The target is the putative HNH nuclease YajD.

Target sequence: MNNETLNWLMKLIREDKLIYFYKGAKWRRLRIQALERDNYECQRCKQLGKYSPAKNVHHKIEVKHRPDLALDLNNTESVCIRCHNKEHDRYQGKNRFKRKPFQNFNPEERW

Starting nanobody, numbered sequentially along the chain: QVQLQESGGGLVQTGGSLRLSCKASGRTSSIKVMAWSRQAPGKQREFVASIYVERGSTYYSGSVKGRFTVSRDNAKETVYLQMNDLKPEDSAVYYCAARTQPGGVDRLENYDYWGRGTQVTVSS

Computed backbone of the complex, before any changes:
């Protein structure tokens, strides 16, 4: 990732505007690459010998913690809805308010 | 319709190399994935390798990973299978296939179009 992109992303983090990163063309291209790499299968289910279609791609290390890895294909993992919700619940456990996760579709999963 | 034509098969010694080609013709704009499979006598046909034509993302069976490389030439709508360090168990008829949907690339029942195959024979 070049310094211009990193500075832009760090500004989004400071301003609580990461939605613009996830709406961006760079993320959408990387998301498709991750899905293709992972054969559109949930990698966590695959490690357990199970099949489940991937519905999300998430960062292994959160963008807020390592913005320099936000566009690194190796920092991505394809996941199904259930594994996405487990990851969501893990982060929500540090938060006093719980929200119902989006179950079926979001712009980051568009193809 | 899409037509697929394989070429490049032949006889090669153990440890040798061979390159297969598959040329797609017809309504090729609908193709998302091209793949190689193989069938040895008395065996079930098995997935070998695939490539997404637009982005070049590849996927390999465990038996060939590290020895085989799939690639493409978008200008000619041709896919290649470079086979290195060949073993007698690689002997088979190799088939080219094309799929119009993403995902499930290692499931041969998902492929919409098939070539006639080219024979690869690896001698001891």
């Amino acid at each position: 990732m070049n310094n211009e992109t990193l500075n832009w992303l760090m500004k989004l983090i400071r301003e609580d505007k990461l939605i613009y990163f996830y709406k961006g063309a760079k993320w959408r291209r990387l998301r498709i690459q991750a899905l293709e790499r992972d054969n559109y299968e949930c990698q966590r289910c695959k490690q357990l010998g199970k099949y489940s279609p991937a519905k999300n791609v998430h960062h292994k290390i959160e963008v807020k913690h390592r913005p320099d890895l936000a566009l690194d294909l190796n920092n991505t993992e394809s996941v199904c809805i259930r594994c996405h919700n487990k990851e969501h619940d893990r982060y929500q456990g540090k938060n006093r308010f719980k929200r119902k996760p989006f179950q079926n579709f979001n712009p980051e999963e568009r193809w | 319709q899409v037509q697929l034509q394989e070429s490049g098969g032949g006889l090669v010694q153990t440890g040798g190399s061979l390159r297969l080609s598959c040329k797609a013709s017809g309504r090729t704009s609908s193709i998302k994935v091209m793949a190689w499979s193989r069938q040895a006598p008395g065996k079930q046909r098995e997935f070998v390798a695939s490539i997404y034509v637009e982005r070049g993302s590849t996927y390999y069976s465990g038996s060939v990973k590290g020895r085989f490389t799939v690639s493409r030439d978008n200008a000619k709508e041709t896919v290649y299978l470079q086979m290195n360090d060949l073993k007698p168990e690689d002997s088979a008829v190799y088939y080219c296939a094309a799929r119009t949907q993403p995902g499930g690339v290692d499931r041969l029942e998902n492929y919409d179009y098939w070539g006639r195959g080219t024979q690869v024979t690896v001698s001891s």

All structures and outcomes here were predicted by computer, and none was checked by experiment.

The first round put glycine in place of Arg55, phenylalanine in place of Tyr59 and leucine in place of Gly103, and gave a much poorer predicted binder. In the nanobody's CDR2 loop, Arg55 had lain against the target's Ile32 and formed a salt bridge with Glu36, while Tyr59 had hydrogen-bonded to the target's Lys46. The replacements could make neither polar link. The variant had no reliable placement on the target, and no single substitution could be blamed.

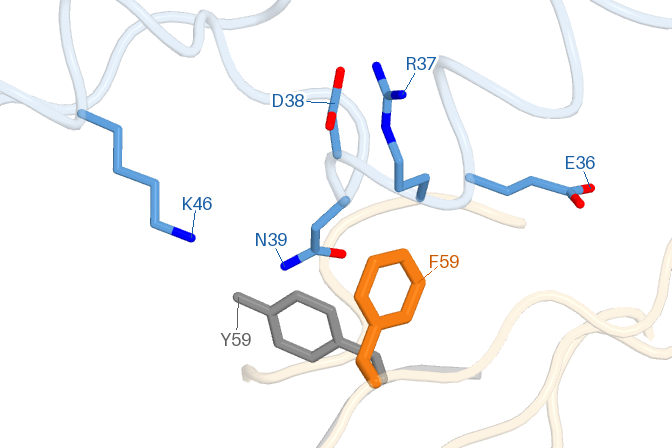
Phenylalanine in place of Tyr59, overlaid on the earlier pose near the target's Glu36, Asn39 and Lys46, with the old side chain gray, the new one orange and target residues blue. Throughout, dashed lines are the polar contacts of just the one model drawn; only those that persist from model to model count as bonds in the text.

With serine in place of Gly103 alone, the nanobody was predicted to bind far more weakly. This CDR3 glycine had only grazed the target's Asn39 and Tyr40, so contacts did little to explain why no dependable pose emerged. The loop may have relied on a backbone shape that glycine adopts easily.

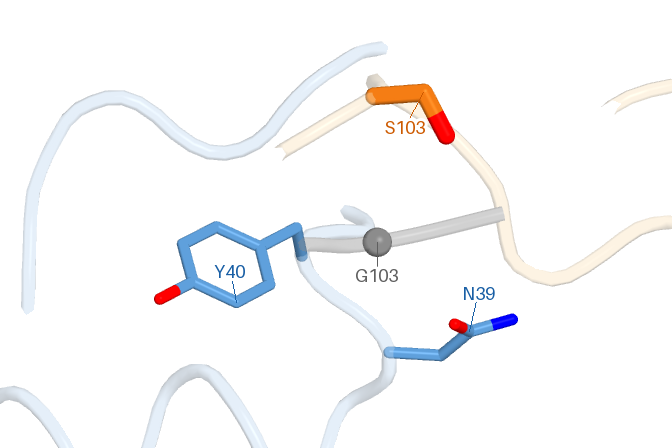
Serine in place of Gly103, overlaid on the earlier pose beside the target's Asn39 and Tyr40.

Round three combined tyrosine in place of Arg55, tyrosine in place of Ser57 and histidine in place of Tyr59. The result was a better predicted binder and became the incumbent, the design on which later rounds built. Tyr55 gave up the salt bridge but lay along the target's Ile32, Gln33 and Glu36, with a backbone hydrogen bond to Glu36. Where serine had hydrogen-bonded to Glu36, Tyr57 spread over the target's Gln33, Glu36, Arg37 and Leu73. His59 bonded to the backbone of Glu36.

Nearby, the binder's Tyr52 gained contact with the target's Tyr40 and a hydrogen bond to Asn39, while CDR3 lost its bonds to Asn39. Broad rings covering the target helix plausibly outweighed these losses, though the credit belonged to the substitutions as a set.

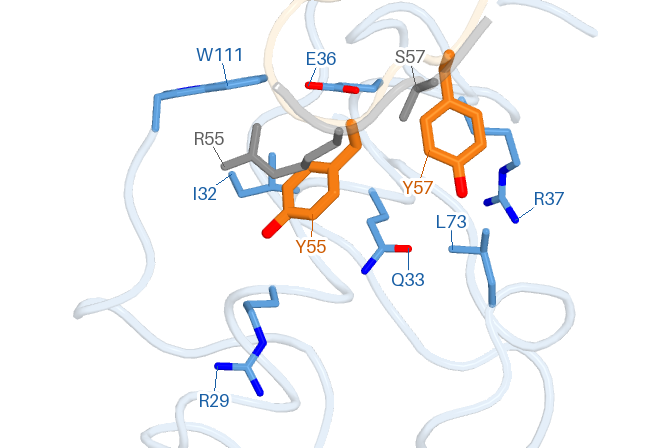
Tyrosine in place of both Arg55 and Ser57, with the target's Ile32, Gln33, Glu36, Arg37 and Leu73.

Isoleucine in place of Tyr57 made a poorer predicted binder. The shorter side chain still met the target's Glu36 and Arg37 but no longer reached Gln33 or Leu73, and the binder's Tyr55 lost its backbone bond. CDR3 recovered backbone bonds to the target's Asn39, which apparently did not make up for the missing ring.

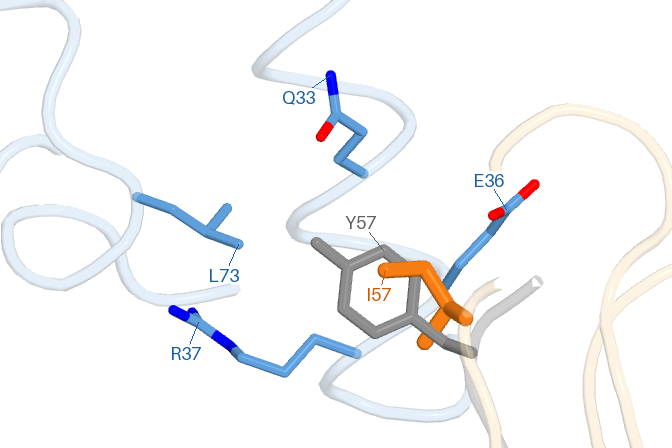
Isoleucine in place of Tyr57, with the target's Gln33, Glu36, Arg37 and Leu73.

Next came phenylalanine in place of Pro102, which was predicted to bind much more weakly. The proline had rested on the target's Tyr40, and without it the complex had no trustworthy arrangement. Proline offers a compact nonpolar surface and stiffens a loop, and either property may have mattered.

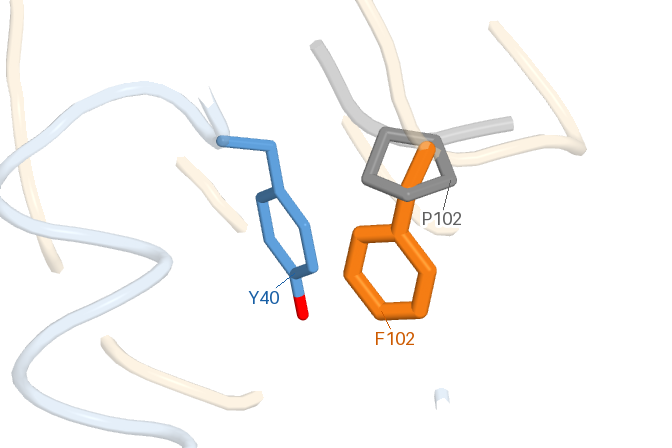
Phenylalanine in place of Pro102, overlaid on the earlier pose beside the target's Tyr40.

Leucine in place of Tyr57 produced a far poorer predicted binder. Tyrosine's span from the target's Gln33 to Leu73 gave way to an uncertain pose. Together with the isoleucine result, this suggested that being hydrophobic was not enough here, although it did not explain why leucine fared worse than its isomer.

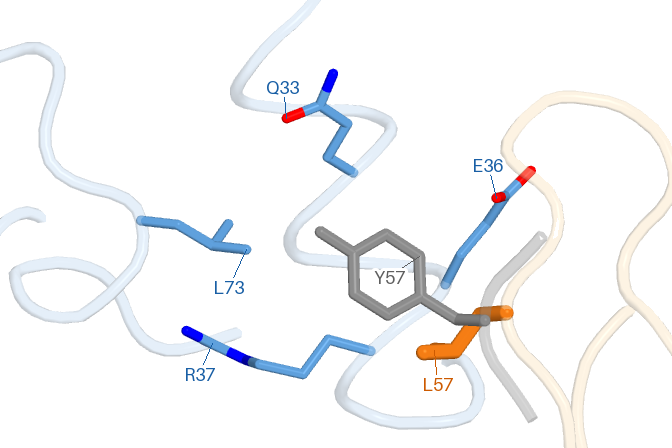
Leucine in place of Tyr57, with the target's Gln33, Glu36, Arg37 and Leu73.

Round seven tried phenylalanine in place of Tyr52, arginine in place of Tyr57 and serine in place of Gly103. This variant was predicted to bind far more weakly than the incumbent, and it could not be placed with confidence. It removed the hydroxyl that could bond to the target's Asn39, exchanged the ring beside the target's Arg37 for a like charge, and repeated a serine that had already been costly. Their separate effects could not be told apart.

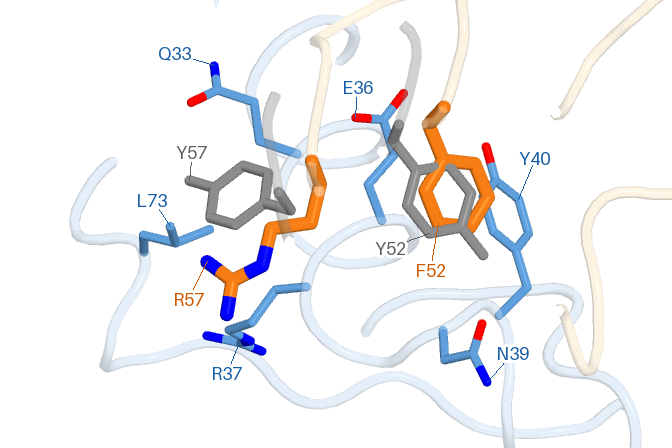
Phenylalanine in place of Tyr52 and arginine in place of Tyr57, with the target's Glu36, Arg37, Asn39 and Tyr40.

On its own, phenylalanine in place of Tyr52 gave a better predicted binder, which took over as the incumbent. The ring stayed against the target's Glu36 and Tyr40 but lost its hydrogen bond to Asn39, which now bonded to the backbone of the binder's Val105. Removing the hydroxyl may have freed Asn39 for a more favorable partner. A substitution from an unsuccessful combination had proved useful alone.

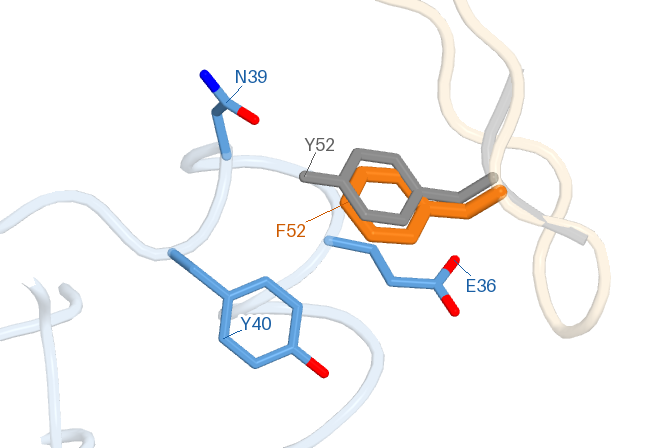
Phenylalanine in place of Tyr52, with the target's Glu36, Asn39 and Tyr40.

Asparagine in place of Glu54, valine in place of Tyr55 and leucine in place of Gly103 together made a much poorer predicted binder, with no settled pose. Asparagine removed a negative charge close to the target's Glu36, which should in principle help. Any benefit may have been swamped by losing the ring along the target's Ile32 and Gln33, or by replacing the CDR3 glycine.

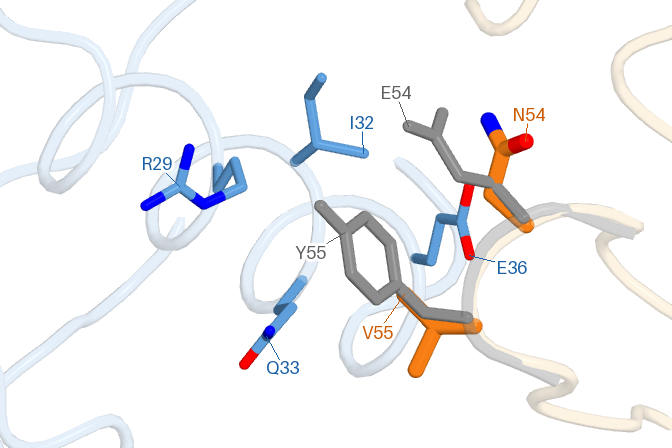
Valine in place of Tyr55 and asparagine in place of Glu54, with the target's Ile32, Gln33 and Glu36.

In round ten, serine in place of Tyr55, glutamate in place of Tyr57 and leucine in place of His59 left the nanobody predicted to bind far more weakly. No convincing complex formed. The set stripped both rings from the target helix, removed the side chain that bonded to Glu36's backbone, and put an acid near that acidic target residue, any of which could have hurt.

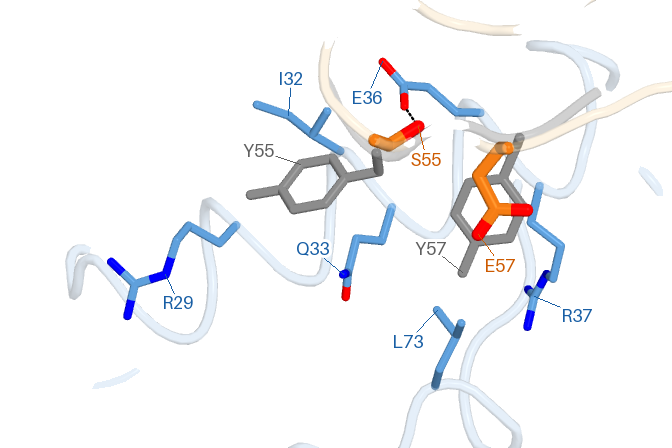
Serine in place of Tyr55 and glutamate in place of Tyr57, with the target's Ile32, Gln33, Glu36 and Arg37.

Serine in place of Glu109 left predicted binding essentially unchanged, and the incumbent stayed. Neither side chain made lasting contact with the target from this part of CDR3.

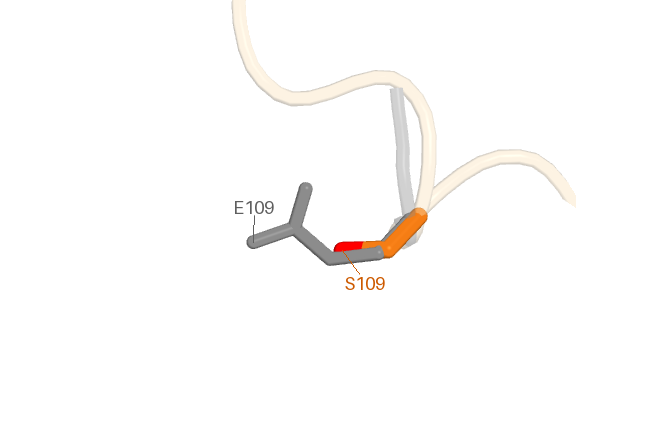
Serine in place of Glu109, with no target residue near enough to draw.

The variant with isoleucine in place of Gly56 was a far poorer predicted binder. The glycine, between the binder's Tyr55 and Tyr57, had only brushed the target's Glu36. A branched side chain may have distorted the turn holding those rings, but the variant's pose was too uncertain to tell.

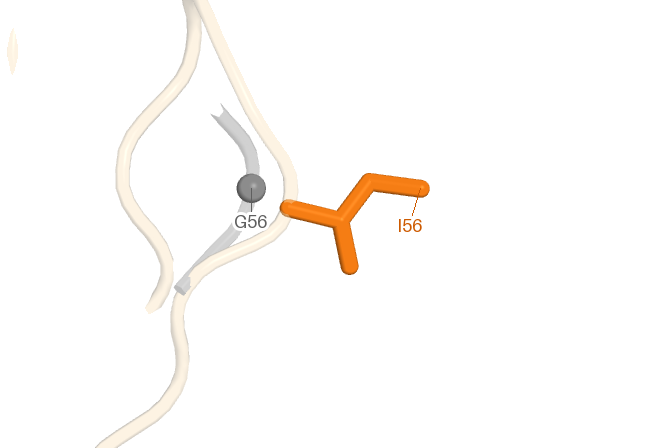
Isoleucine in place of Gly56, overlaid on the earlier pose, with no target residue near enough to draw.

Round thirteen brought tyrosine in place of Phe52, serine in place of Tyr57 and leucine in place of Gly104, and was predicted to bind much more weakly. Tyr52 reclaimed the bond to the target's Asn39, and the binder's Val105 lost it. Ser57 bonded to the backbone of the target's Arg37 but covered less of the helix, while Leu104 reached the target's Tyr51. Undoing earlier CDR2 substitutions probably contributed, leaving leucine's own effect unknown.

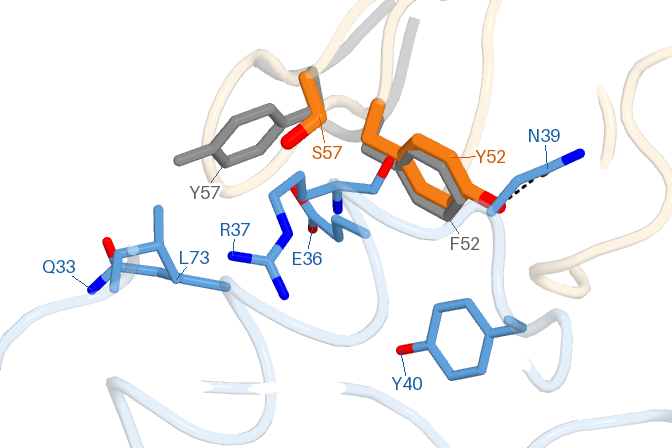
Serine in place of Tyr57 and tyrosine in place of Phe52, with the target's Gln33, Glu36, Arg37, Asn39 and Tyr40.

Aspartate in place of Gly56 yielded a much poorer predicted binder, again without a reliable pose. Repulsion from the target's Glu36 was possible, but uncharged isoleucine had also been costly here, so a need for glycine's backbone freedom fitted both results better.

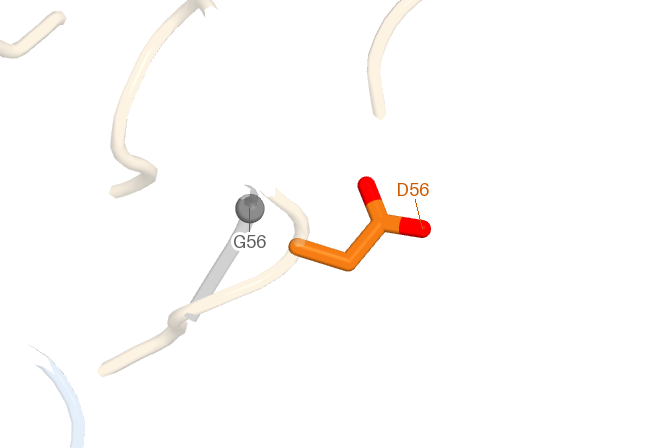
Aspartate in place of Gly56, overlaid on the earlier pose, with no target residue near enough to draw.

With leucine in place of Glu54, phenylalanine in place of Gly104 and glutamine in place of Asp106, the nanobody was predicted to bind more tightly, and it became the incumbent. Leu54 made little contact but removed the like charge beside the target's Glu36. Phe104 lay against the target's Asn39, Glu41 and Tyr51, a patch that glycine had hardly reached. Gln106 hydrogen-bonded to Asn39, which aspartate had only skimmed, and the binder's Phe52 also settled against it. Less repulsion and wider coverage were both plausible causes, but none of the substitutions was tested alone.

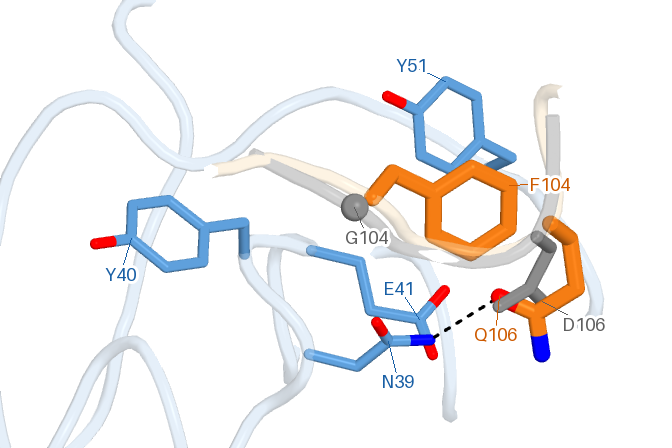
Phenylalanine in place of Gly104 and glutamine in place of Asp106, with the target's Asn39, Tyr40, Glu41 and Tyr51.

Round sixteen put glycine in place of Ser29, phenylalanine in place of Tyr55 and tyrosine in place of Gly103, giving a poorer predicted binder. Position 29, in CDR1, had no steady contact before or after. Phe55 kept tyrosine's contacts and added the target's Arg29. Tyr103 found room against the target's Tyr40, Pro53 and Lys55 and bonded to the backbone of Ala54. However, the binder's Phe104 came away from the target's Asn39 and Glu41, and Val105 lost its backbone bond. The new contacts may have come at the price of CDR3's fit around Asn39.

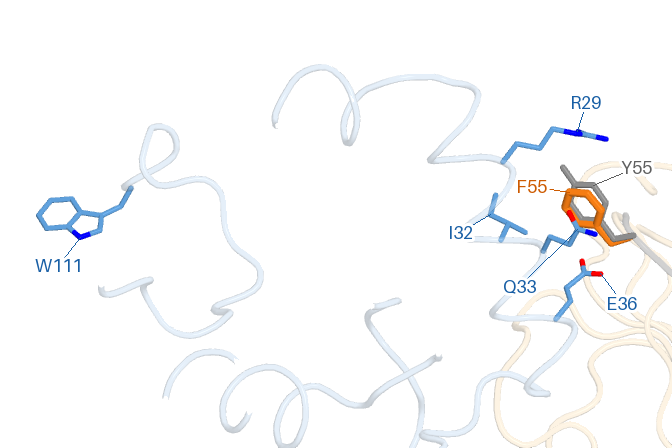
Phenylalanine in place of Tyr55, with the target's Arg29, Ile32, Gln33 and Glu36.

The best design overall came from round fifteen. It carried Phe52, Leu54, Tyr55, Tyr57, His59, Phe104 and Gln106, and was a far better predicted binder than the starting nanobody, with a confidently modelled interface.

Final sequence: QVQLQESGGGLVQTGGSLRLSCKASGRTSSIKVMAWSRQAPGKQREFVASIFVLYGYTHYSGSVKGRFTVSRDNAKETVYLQMNDLKPEDSAVYYCAARTQPGFVQRLENYDYWGRGTQVTVSS

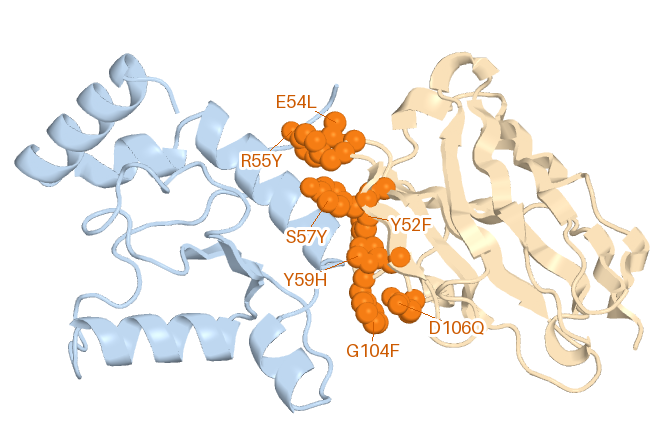
The final complex, with the target pale blue, the binder pale orange and side chains that differ from the start shown as orange spheres.

Against YajD, the predictions favored covering the helix from Ile32 to Arg37 and the adjoining loop residues Asn39, Tyr40, Glu41 and Tyr51. On the binder, that meant broad aromatic rings at 55 and 57 along the helix, and phenylalanine over tyrosine at 52. His59 supplied a hydrogen bond to the backbone of the target's Glu36, while the binder's Val105 backbone and Gln106 side chain held Asn39. Compact Pro102 suited the target's Tyr40. An aromatic ring at 104 and uncharged residues at 54 and 106 were favored as a group.

The predictions argued against shrinking Tyr57 to an aliphatic side chain, enlarging Pro102 or replacing Gly56 or Gly103, and more tentatively against acids near the target's Glu36. Those binder glycines made little contact, yet every variant that replaced one was predicted to bind more weakly.